Interface mutations in a minibinder against a bacterial DUF2703 domain-containing protein

The binder covers a largely helical surface of a bacterial DUF2703 domain-containing protein, where leucine and tyrosine side chains lie among polar and charged groups. It is 91 residues long and meets this surface mainly through its second and fourth helices. All structures described here, and all effects on binding, are computational estimates rather than measurements.

Target sequence: MIGEKGMNNVSHNTKSESNKSLSQIVVDLLYLDLSVCTRCKGTESSLEDSLNEVLALLNNTGKAVQLNKIHIESEEDAIKHRFISSPTIRVNGKDIQMEVKENHCSTCSSLTEGASVDCRIWLYKGREWSVPPKEMIINAILGEIYHPQEKLEAREYIMPDNLMEYFQKKDKLCANVSESHNHCCESSCCE

Starting binder: SAYEILQNIVDILNRYVEEYKDDEEDHEELINYIKLAAKDVKKIIKDKKYVENKNFLVAFMEQVVKTFKDLGAEEILAELEEQLEKIKSLQ

The two are predicted to dock like this:
Amino acid sequence: MIGEKGMNNVSHNTKSESNKSLSQIVVDLLYLDLSVCTRCKGTESSLEDSLNEVLALLNNTGKAVQLNKIHIESEEDAIKHRFISSPTIRVNGKDIQMEVKENHCSTCSSLTEGASVDCRIWLYKGREWSVPPKEMIINAILGEIYHPQEKLEAREYIMPDNLMEYFQKKDKLCANVSESHNHCCESSCCE
Amino acid sequence: SAYEILQNIVDILNRYVEEYKDDEEDHEELINYIKLAAKDVKKIIKDKKYVENKNFLVAFMEQVVKTFKDLGAEEILAELEEQLEKIKSLQ
């Protein structure tokens, strides 16, 4: 079960000192919400299914896969993780889709009434998808194994306006409700 | 059949490993990827869930082909692209 070991079982990272090793694949899922956002939930499910399909192949070759699920709860989190669009899948720190395309995401937007939250559109083989197909994810994971890596150039991070508005409205919602039902809009607000 | 195509891929990969064995130092990166791909295809052949999963086979072989394209290995690329097209034509 890959998903349960998430952030705490990164011990399989300790052998990264070998230059010859293709033994470690780190997969990050970055998201705004997994409780009510159907596109984010669907993406999580597709990612987990993809990992299950590829793990049997990878385990026999001595490769380890680590899945991290990173909840972006604040502007600080978004800056820290250079987060642009929900959801994001990274394999060894590289977005599986470098170009960001989005459209309105009504289920994510419902969390902060009035925030215009967009969700990522996935582009694969000439089609648009609201949830990435498993083969897109599998292809990206295998690409880290089979494709020689060019250096990833860092780019200046600019938080998208829709995310800035989302967090501003989320912060106001949490500040206005000191208790009651909206006190628990997410774990960062509630505890 | 998918089994026959995958076996052809293994045979292709093994032939290129042998072809480069005397020049291994000059082709270290390419040979490492050929060996990796051969090992993975041999595993795939033995597992019915992969052999019967056309979408997985296409996704896998597309990355293998892309790797050899990026390495400039045009001869092995041409042979593997032929096999990938056969996989895409299954059913």
């Amino acid at each position: 079960m890959i998903g349960e070991k998430g952030m705490n079982n990164v011990s399989h990272n300790t052998k990264s000192e070998s230059n010859k090793s293709l033994s470690q694949i780190v997969v990050d899922l970055l998201y705004l919400d997994l409780s009510v956002c159907t596109r984010c939930k669907g993406t999580e499910s597709s990612l987990e299914d993809s990992l299950n399909e590829v793990l049997a192949l990878l385990n026999n070759t001595g490769k380890a896969v680590q899945l991290n699920k990173i909840h972006i709860e604040s502007e600080e989190d978004a800056i820290k993780h250079r987060f642009i669009s929900s959801p994001t899948i990274r394999v060894n720190g590289k977005d599986i889709q470098m170009e960001v395309k989005e459209n309105h995401c009504s289920t994510c937007s419902s969390l902060t009434e009035g925030a215009s939250v967009d969700c990522r559109i996935w582009l694969y083989k000439g089609r648009e998808w609201s949830v990435p197909p498993k083969e897109m994810i599998i292809n990206a994971i295998l690409g880290e194994i089979y494709h020689p890596q060019e250096k990833l150039e860092a780019r200046e991070y600019i938080m998208p306006d829709n995310l800035m508005e989302y967090f501003q409205k989320k912060d106001k919602l949490c500040a206005n409700v000191s208790e009651s039902h909206n006190h628990c809009c997410e774990s960062s607000c509630c505890e | 059949s998918a089994y026959e195509i995958l076996q052809n891929i293994v045979d292709i990969l093994n032939r290129y490993v042998e072809e480069y064995k005397d020049d291994e130092e000059d082709h270290e990166e390419l040979i490492n990827y050929i060996k990796l791909a051969a090992k993975d295809v041999k595993k795939i052949i033995k597992d019915k869930k992969y052999v019967e999963n056309k979408n997985f086979l296409v996704a896998f072989m597309e990355q293998v082909v892309k790797t050899f394209k990026d390495l400039g290995a045009e001869e092995i690329l041409a042979e593997l692209e032929e096999q990938l097209e056969k996989i895409k034509s299954l059913q």

Each candidate mutates the baseline, meaning the best binder so far.

The first candidate is Leu36Trp/Thr67Val. Binder Leu36 rests against target Ile145 and Tyr146, while Thr67 hydrogen-bonds to the target backbone at Tyr146 and His147. Our calculations indicate that the pair strongly disfavors complex formation. No reliable pose emerges; tryptophan may be too bulky, and valine lacks threonine's hydrogen-bonding hydroxyl.

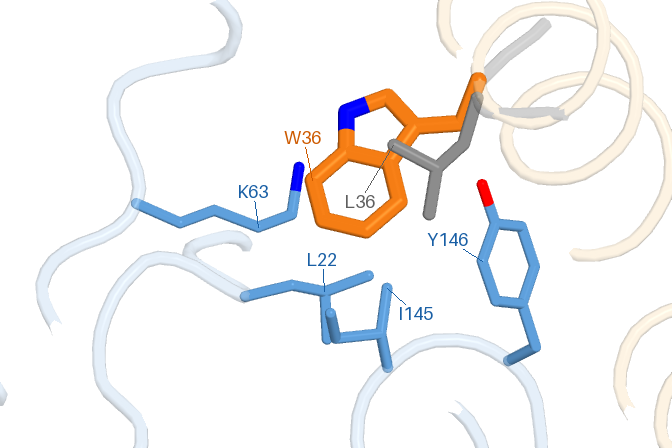
Leu36Trp overlaid on the earlier pose near target Ile145 and Tyr146, with the old side chain gray, the new one orange and target residues blue. Throughout, dashed lines are the polar contacts of just the one model drawn; the text counts only contacts that most of the models share.

Ala37Leu enlarges a helix 2 residue that only grazes target Tyr146. With this mutation, the modelled complex seems far more tightly bound, and the candidate becomes the baseline. Leucine lies against Tyr146, probably filling space that alanine leaves empty, and binder Asp40 now also presses on that tyrosine and on target Thr61.

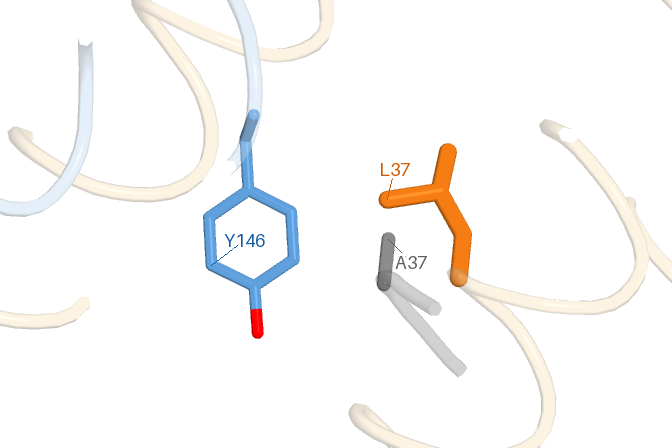
Ala37Leu beside target Tyr146.

Asp40Glu/Ala59Arg alters that aspartate, which hydrogen-bonds to target Tyr146, and a helix 4 alanine touching target Asn139. Placed in the baseline, the pair seems highly unfavorable to predicted binding. The binder cannot be positioned with confidence, perhaps because one or both longer side chains crowd the interface.

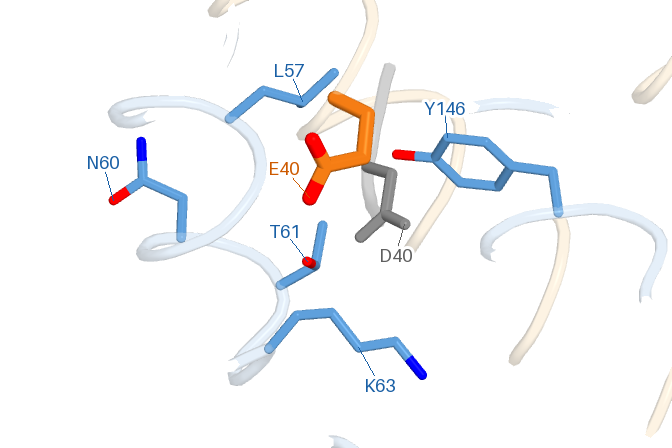
Asp40Glu near target Thr61, Lys63 and Tyr146.

Gln63Lys/Asp70Asn changes two helix 4 residues, which hydrogen-bond to target Asn139 and His147, respectively. The computed effect is a much looser hold on the target, without a dependable pose. Lysine cannot accept hydrogen bonds as glutamine does, and neutral asparagine may be a poorer partner for the histidine.

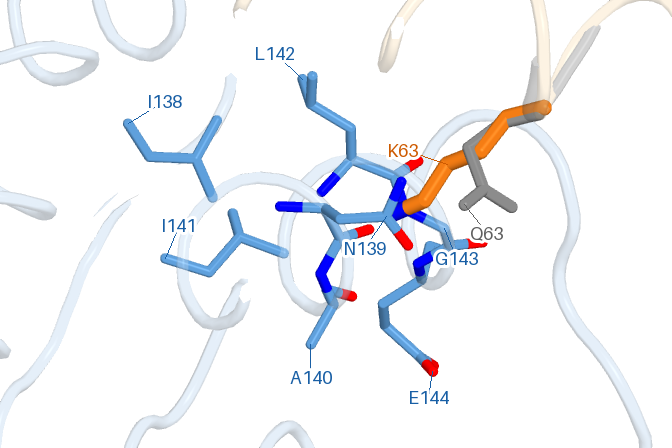
Gln63Lys overlaid on the earlier pose near target Asn139, Leu142 and Gly143.

In Lys43Asn/Thr67Met, both original residues hydrogen-bond to the target backbone, the lysine at Asn60 and the threonine at Tyr146. The pair is a large predicted loss for binding. The bound arrangement is uncertain, but asparagine may lack the necessary reach, and methionine has no hydroxyl.

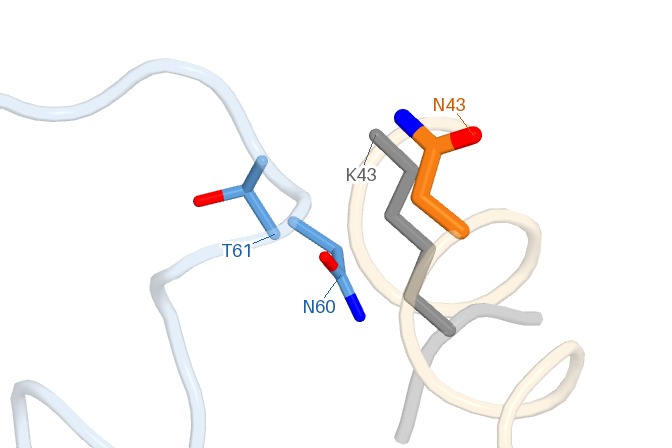
Lys43Asn beside target Asn60 and Thr61.

Phe60Tyr adds a hydroxyl to a helix 4 ring that contacts target Tyr146. Relative to the baseline, it makes the predicted interaction much weaker. No trustworthy pose results, possibly because the hydroxyl would be buried in nonpolar surroundings without a partner.

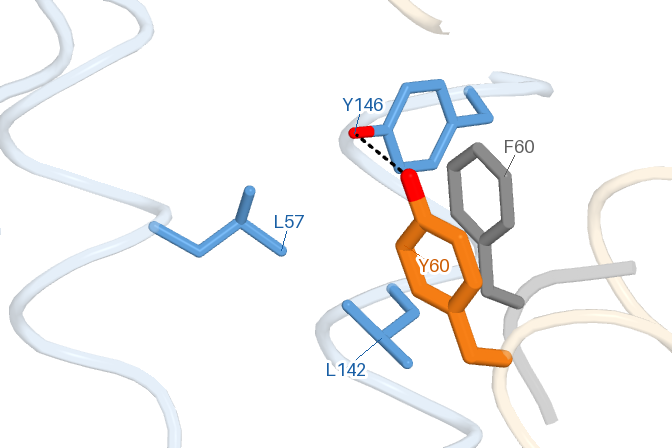
Phe60Tyr among target Leu57, Leu142 and Tyr146.

Ala38Leu/Gln63Asn replaces a helix 2 alanine without persistent target contact and shortens the glutamine that bonds to target Asn139 and touches Leu142, Gly143, Tyr146 and His147. Our calculations indicate that the pair favors complex formation, and both mutations enter the baseline. Binder Asn63 keeps the bond to the Asn139 backbone and the contacts with Gly143, Tyr146 and His147. The shorter amide may fit more easily, or leucine may support the binder's fold; the two effects are not separated.

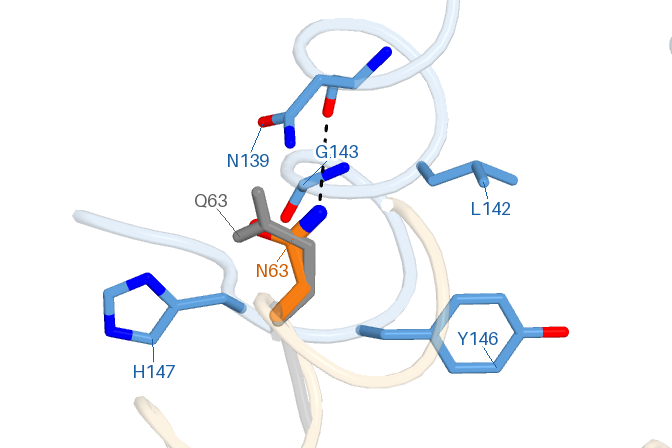
Gln63Asn near target Asn139, Gly143, Tyr146 and His147.

Asn55Tyr/Asn63Ser replaces helix 4 amides that hydrogen-bond to target Glu135 and the Asn139 backbone, respectively. With these mutations, the modelled complex seems more loosely bound. The tyrosine bonds to target Glu53 and touches Glu135 and Ile138, but the serine retains only Tyr146, and binder Glu62 loses its links to target Lys125 and Asn139. These losses may outweigh the new contacts.

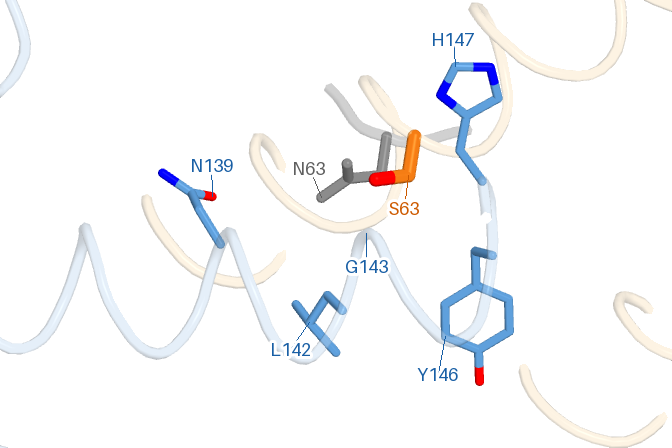
Asn63Ser near target Asn139 and Tyr146.

Asn14Lys/Ala59Asp introduces charges at a helix 1 site with no regular target partner and at the alanine touching target Asn139. In the baseline, the pair seems very unfavorable to computed binding. No reliable complex is obtained; one plausible cause is repulsion between the aspartate and target Glu135.

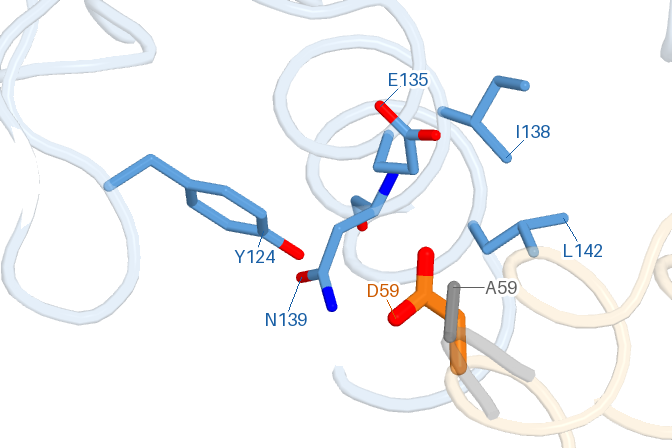
Ala59Asp overlaid on the earlier pose near target Glu135, Ile138 and Asn139.

Ala59Leu places a larger nonpolar group at the same site against target Asn139. Its predicted effect is a far looser hold on the target. The binder has no well-defined placement, which suggests that leucine is hard to accommodate among this baseline's side chains.

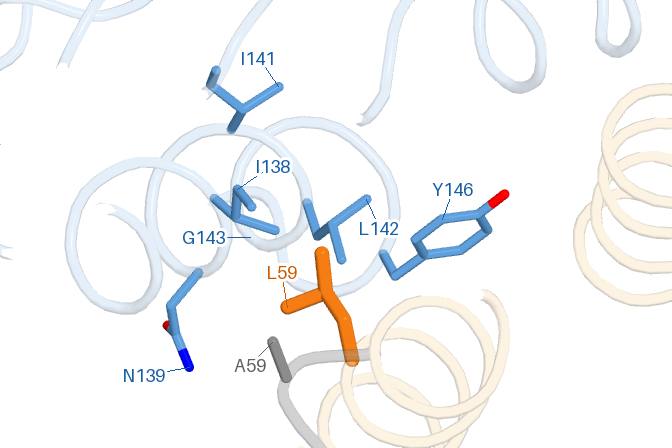
Ala59Leu overlaid on the earlier pose near target Ile138, Asn139 and Leu142.

Lys35Tyr changes a helix 2 residue that makes no lasting contact with the target. It is a large computed loss for binding and leaves the pose unresolved. The interface contacts do not explain this result.

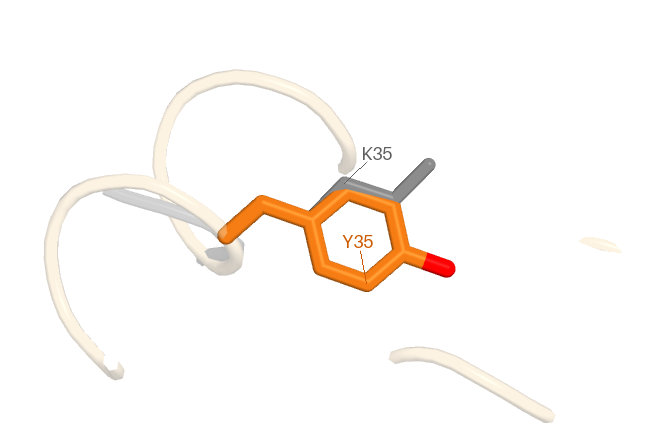
Lys35Tyr overlaid on the earlier pose, with no target residue close enough to draw.

Phe56Met/Glu62Lys replaces a ring seated on target Val54, Leu57 and Leu142, along with a glutamate that forms a salt bridge to target Lys125 and a hydrogen bond to Asn139. Relative to the baseline, the pair makes the modelled interaction far weaker, and no credible pose remains. Flexible methionine may cover the hydrophobic patch poorly, and the new lysine may repel Lys125.

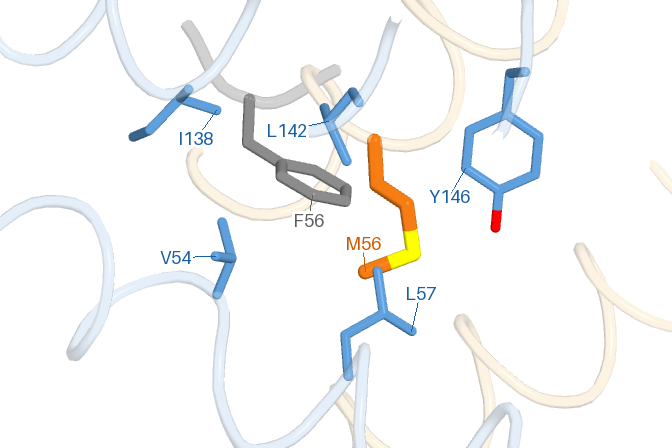
Phe56Met overlaid on the earlier pose near target Val54, Leu57 and Leu142.

Asn55Gly/Ala59Leu removes the side chain bonded to target Glu135 and enlarges the one touching target Asn139, a helical turn away. Our calculations indicate that the pair favors complex formation, so it becomes the baseline. Glycine makes no consistent contact, while leucine spans target Glu135, Ile138 and Asn139. Binder Lys49 gains a bond to the target's Glu53 backbone, although binder Glu62 loses its salt bridge and hydrogen bond. Because Ala59Leu alone fares badly in the same background, glycine probably supplies room or flexibility that leucine needs.

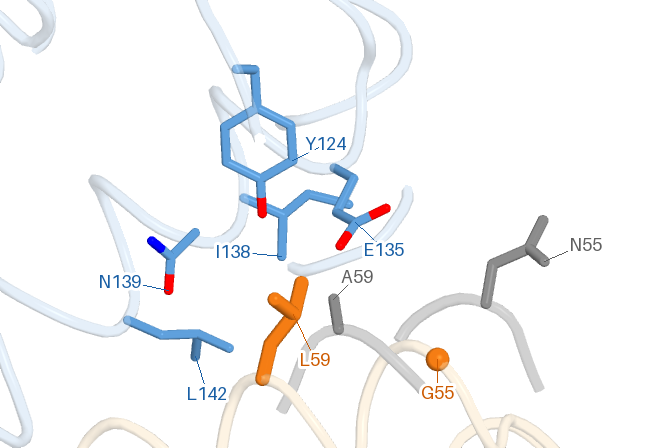
Asn55Gly/Ala59Leu near target Glu135, Ile138 and Asn139.

Asn14Glu/Asn63Phe alters the noncontacting helix 1 site and the amide that bonds to target Asn139 and touches Tyr146 and His147. With this pair, the computed complex seems much more loosely bound. The glutamate stays off the interface, while phenylalanine meets target Leu142, Gly143 and Tyr146 but cannot keep the Asn139 bond. Binder Tyr33, Lys49 and Tyr50 also lose bonds to the target backbone, suggesting that the ring displaces the binder.

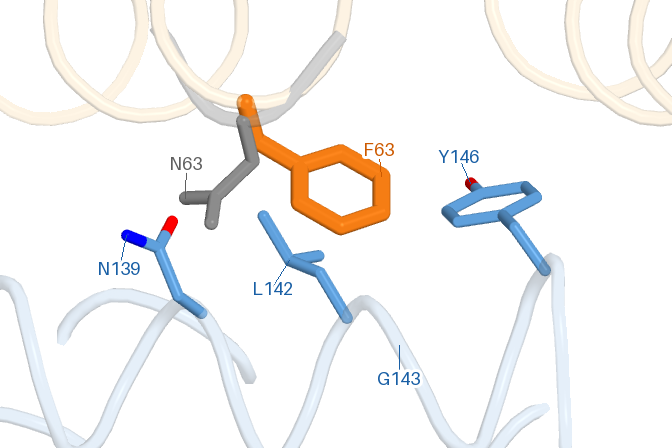
Asn63Phe near target Asn139, Leu142 and Tyr146, with the old binder overlaid on the new pose.

Asp40Glu, now alone, lengthens the helix 2 carboxylate that touches target Thr61 and bonds to Tyr146. Placed in the baseline, it seems strongly unfavorable to predicted binding. Glutamate keeps those contacts, but binder Leu37 parts from target Tyr146 and binder Ile44 from target Leu57. The extra methylene may prop the helix away from the surface.

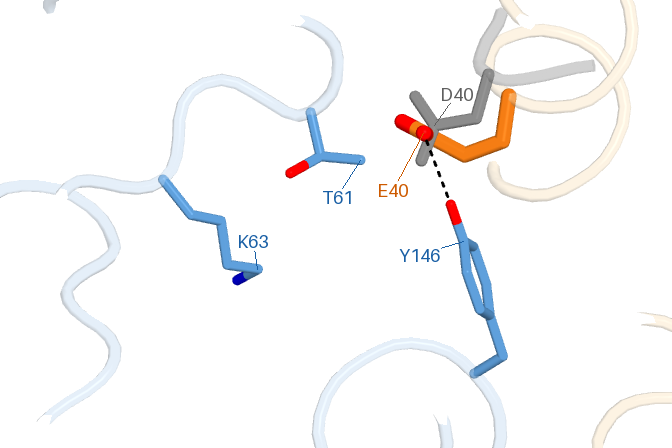
Asp40Glu beside target Thr61, Lys63 and Tyr146.

Thr67Tyr replaces the small helix 4 residue bonded to the backbone of target Tyr146. The expected effect is a much looser hold, and the geometry of the complex is indeterminate. Tyrosine retains a hydroxyl, but probably carries it too far out, on too large a ring, to make the same bond.

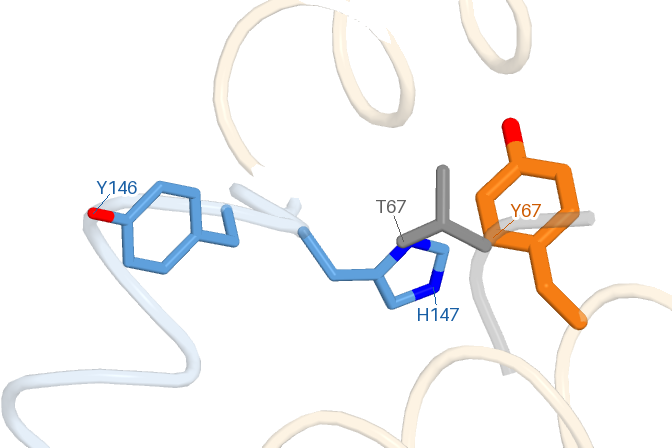
Thr67Tyr beside target Tyr146 and His147.

Glu28Leu/Lys66His changes a helix 2 residue without a stable target contact and a helix 4 lysine lying against target His147. The pair is a large predicted loss for binding. The leucine remains off the interface and the histidine still touches His147. Some contacts form elsewhere, but binder Leu37 leaves target Tyr146, and binder Tyr33 and Lys43 lose their bonds to the target backbone. Helix 2 may shift, and either mutation could be responsible.

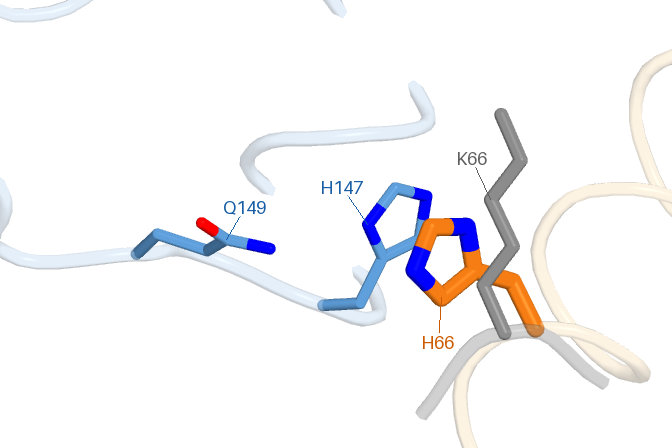
Lys66His near target His147 and Gln149.

The best design overall carries Ala37Leu/Ala38Leu/Asn55Gly/Ala59Leu/Gln63Asn. It is predicted to bind far better than the starting binder, and its interface is modelled with confidence.

Final binder: SAYEILQNIVDILNRYVEEYKDDEEDHEELINYIKLLLKDVKKIIKDKKYVENKGFLVLFMENVVKTFKDLGAEEILAELEEQLEKIKSLQ

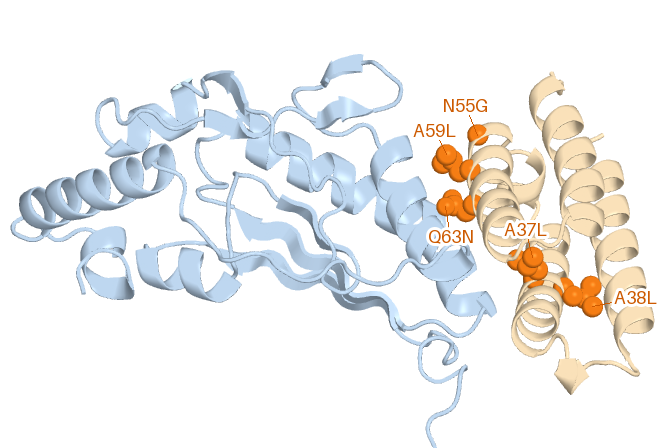
The final complex, with the target pale blue, the binder pale orange and the side chains that differ from the start as orange spheres.

The predictions favor a binder that surrounds target Tyr146 with closely fitted side chains: leucine at 37, the rings of Tyr33 and Phe60, a short carboxylate at 40, and threonine at 67 to reach the backbone. Binder Ile44, Tyr50 and Phe56 cover target Leu57, with Phe56 extending to Leu142. Near target Asn139, the preferred binder residues are asparagine at 63 and leucine at 59, the latter together with glycine at 55. At the margins, binder Lys43 and Lys49 bond to the target backbone, and binder Asp70 to target His147.

The predictions disfavor lengthening Asp40, adding a hydroxyl to Phe60, and placing tyrosine at 67 or even at the noncontacting position 35. Every candidate lacking an amide at 63 also fares worse, although each carries a second mutation. Added nonpolar bulk appears useful where there is room for it and the surrounding packing is largely preserved.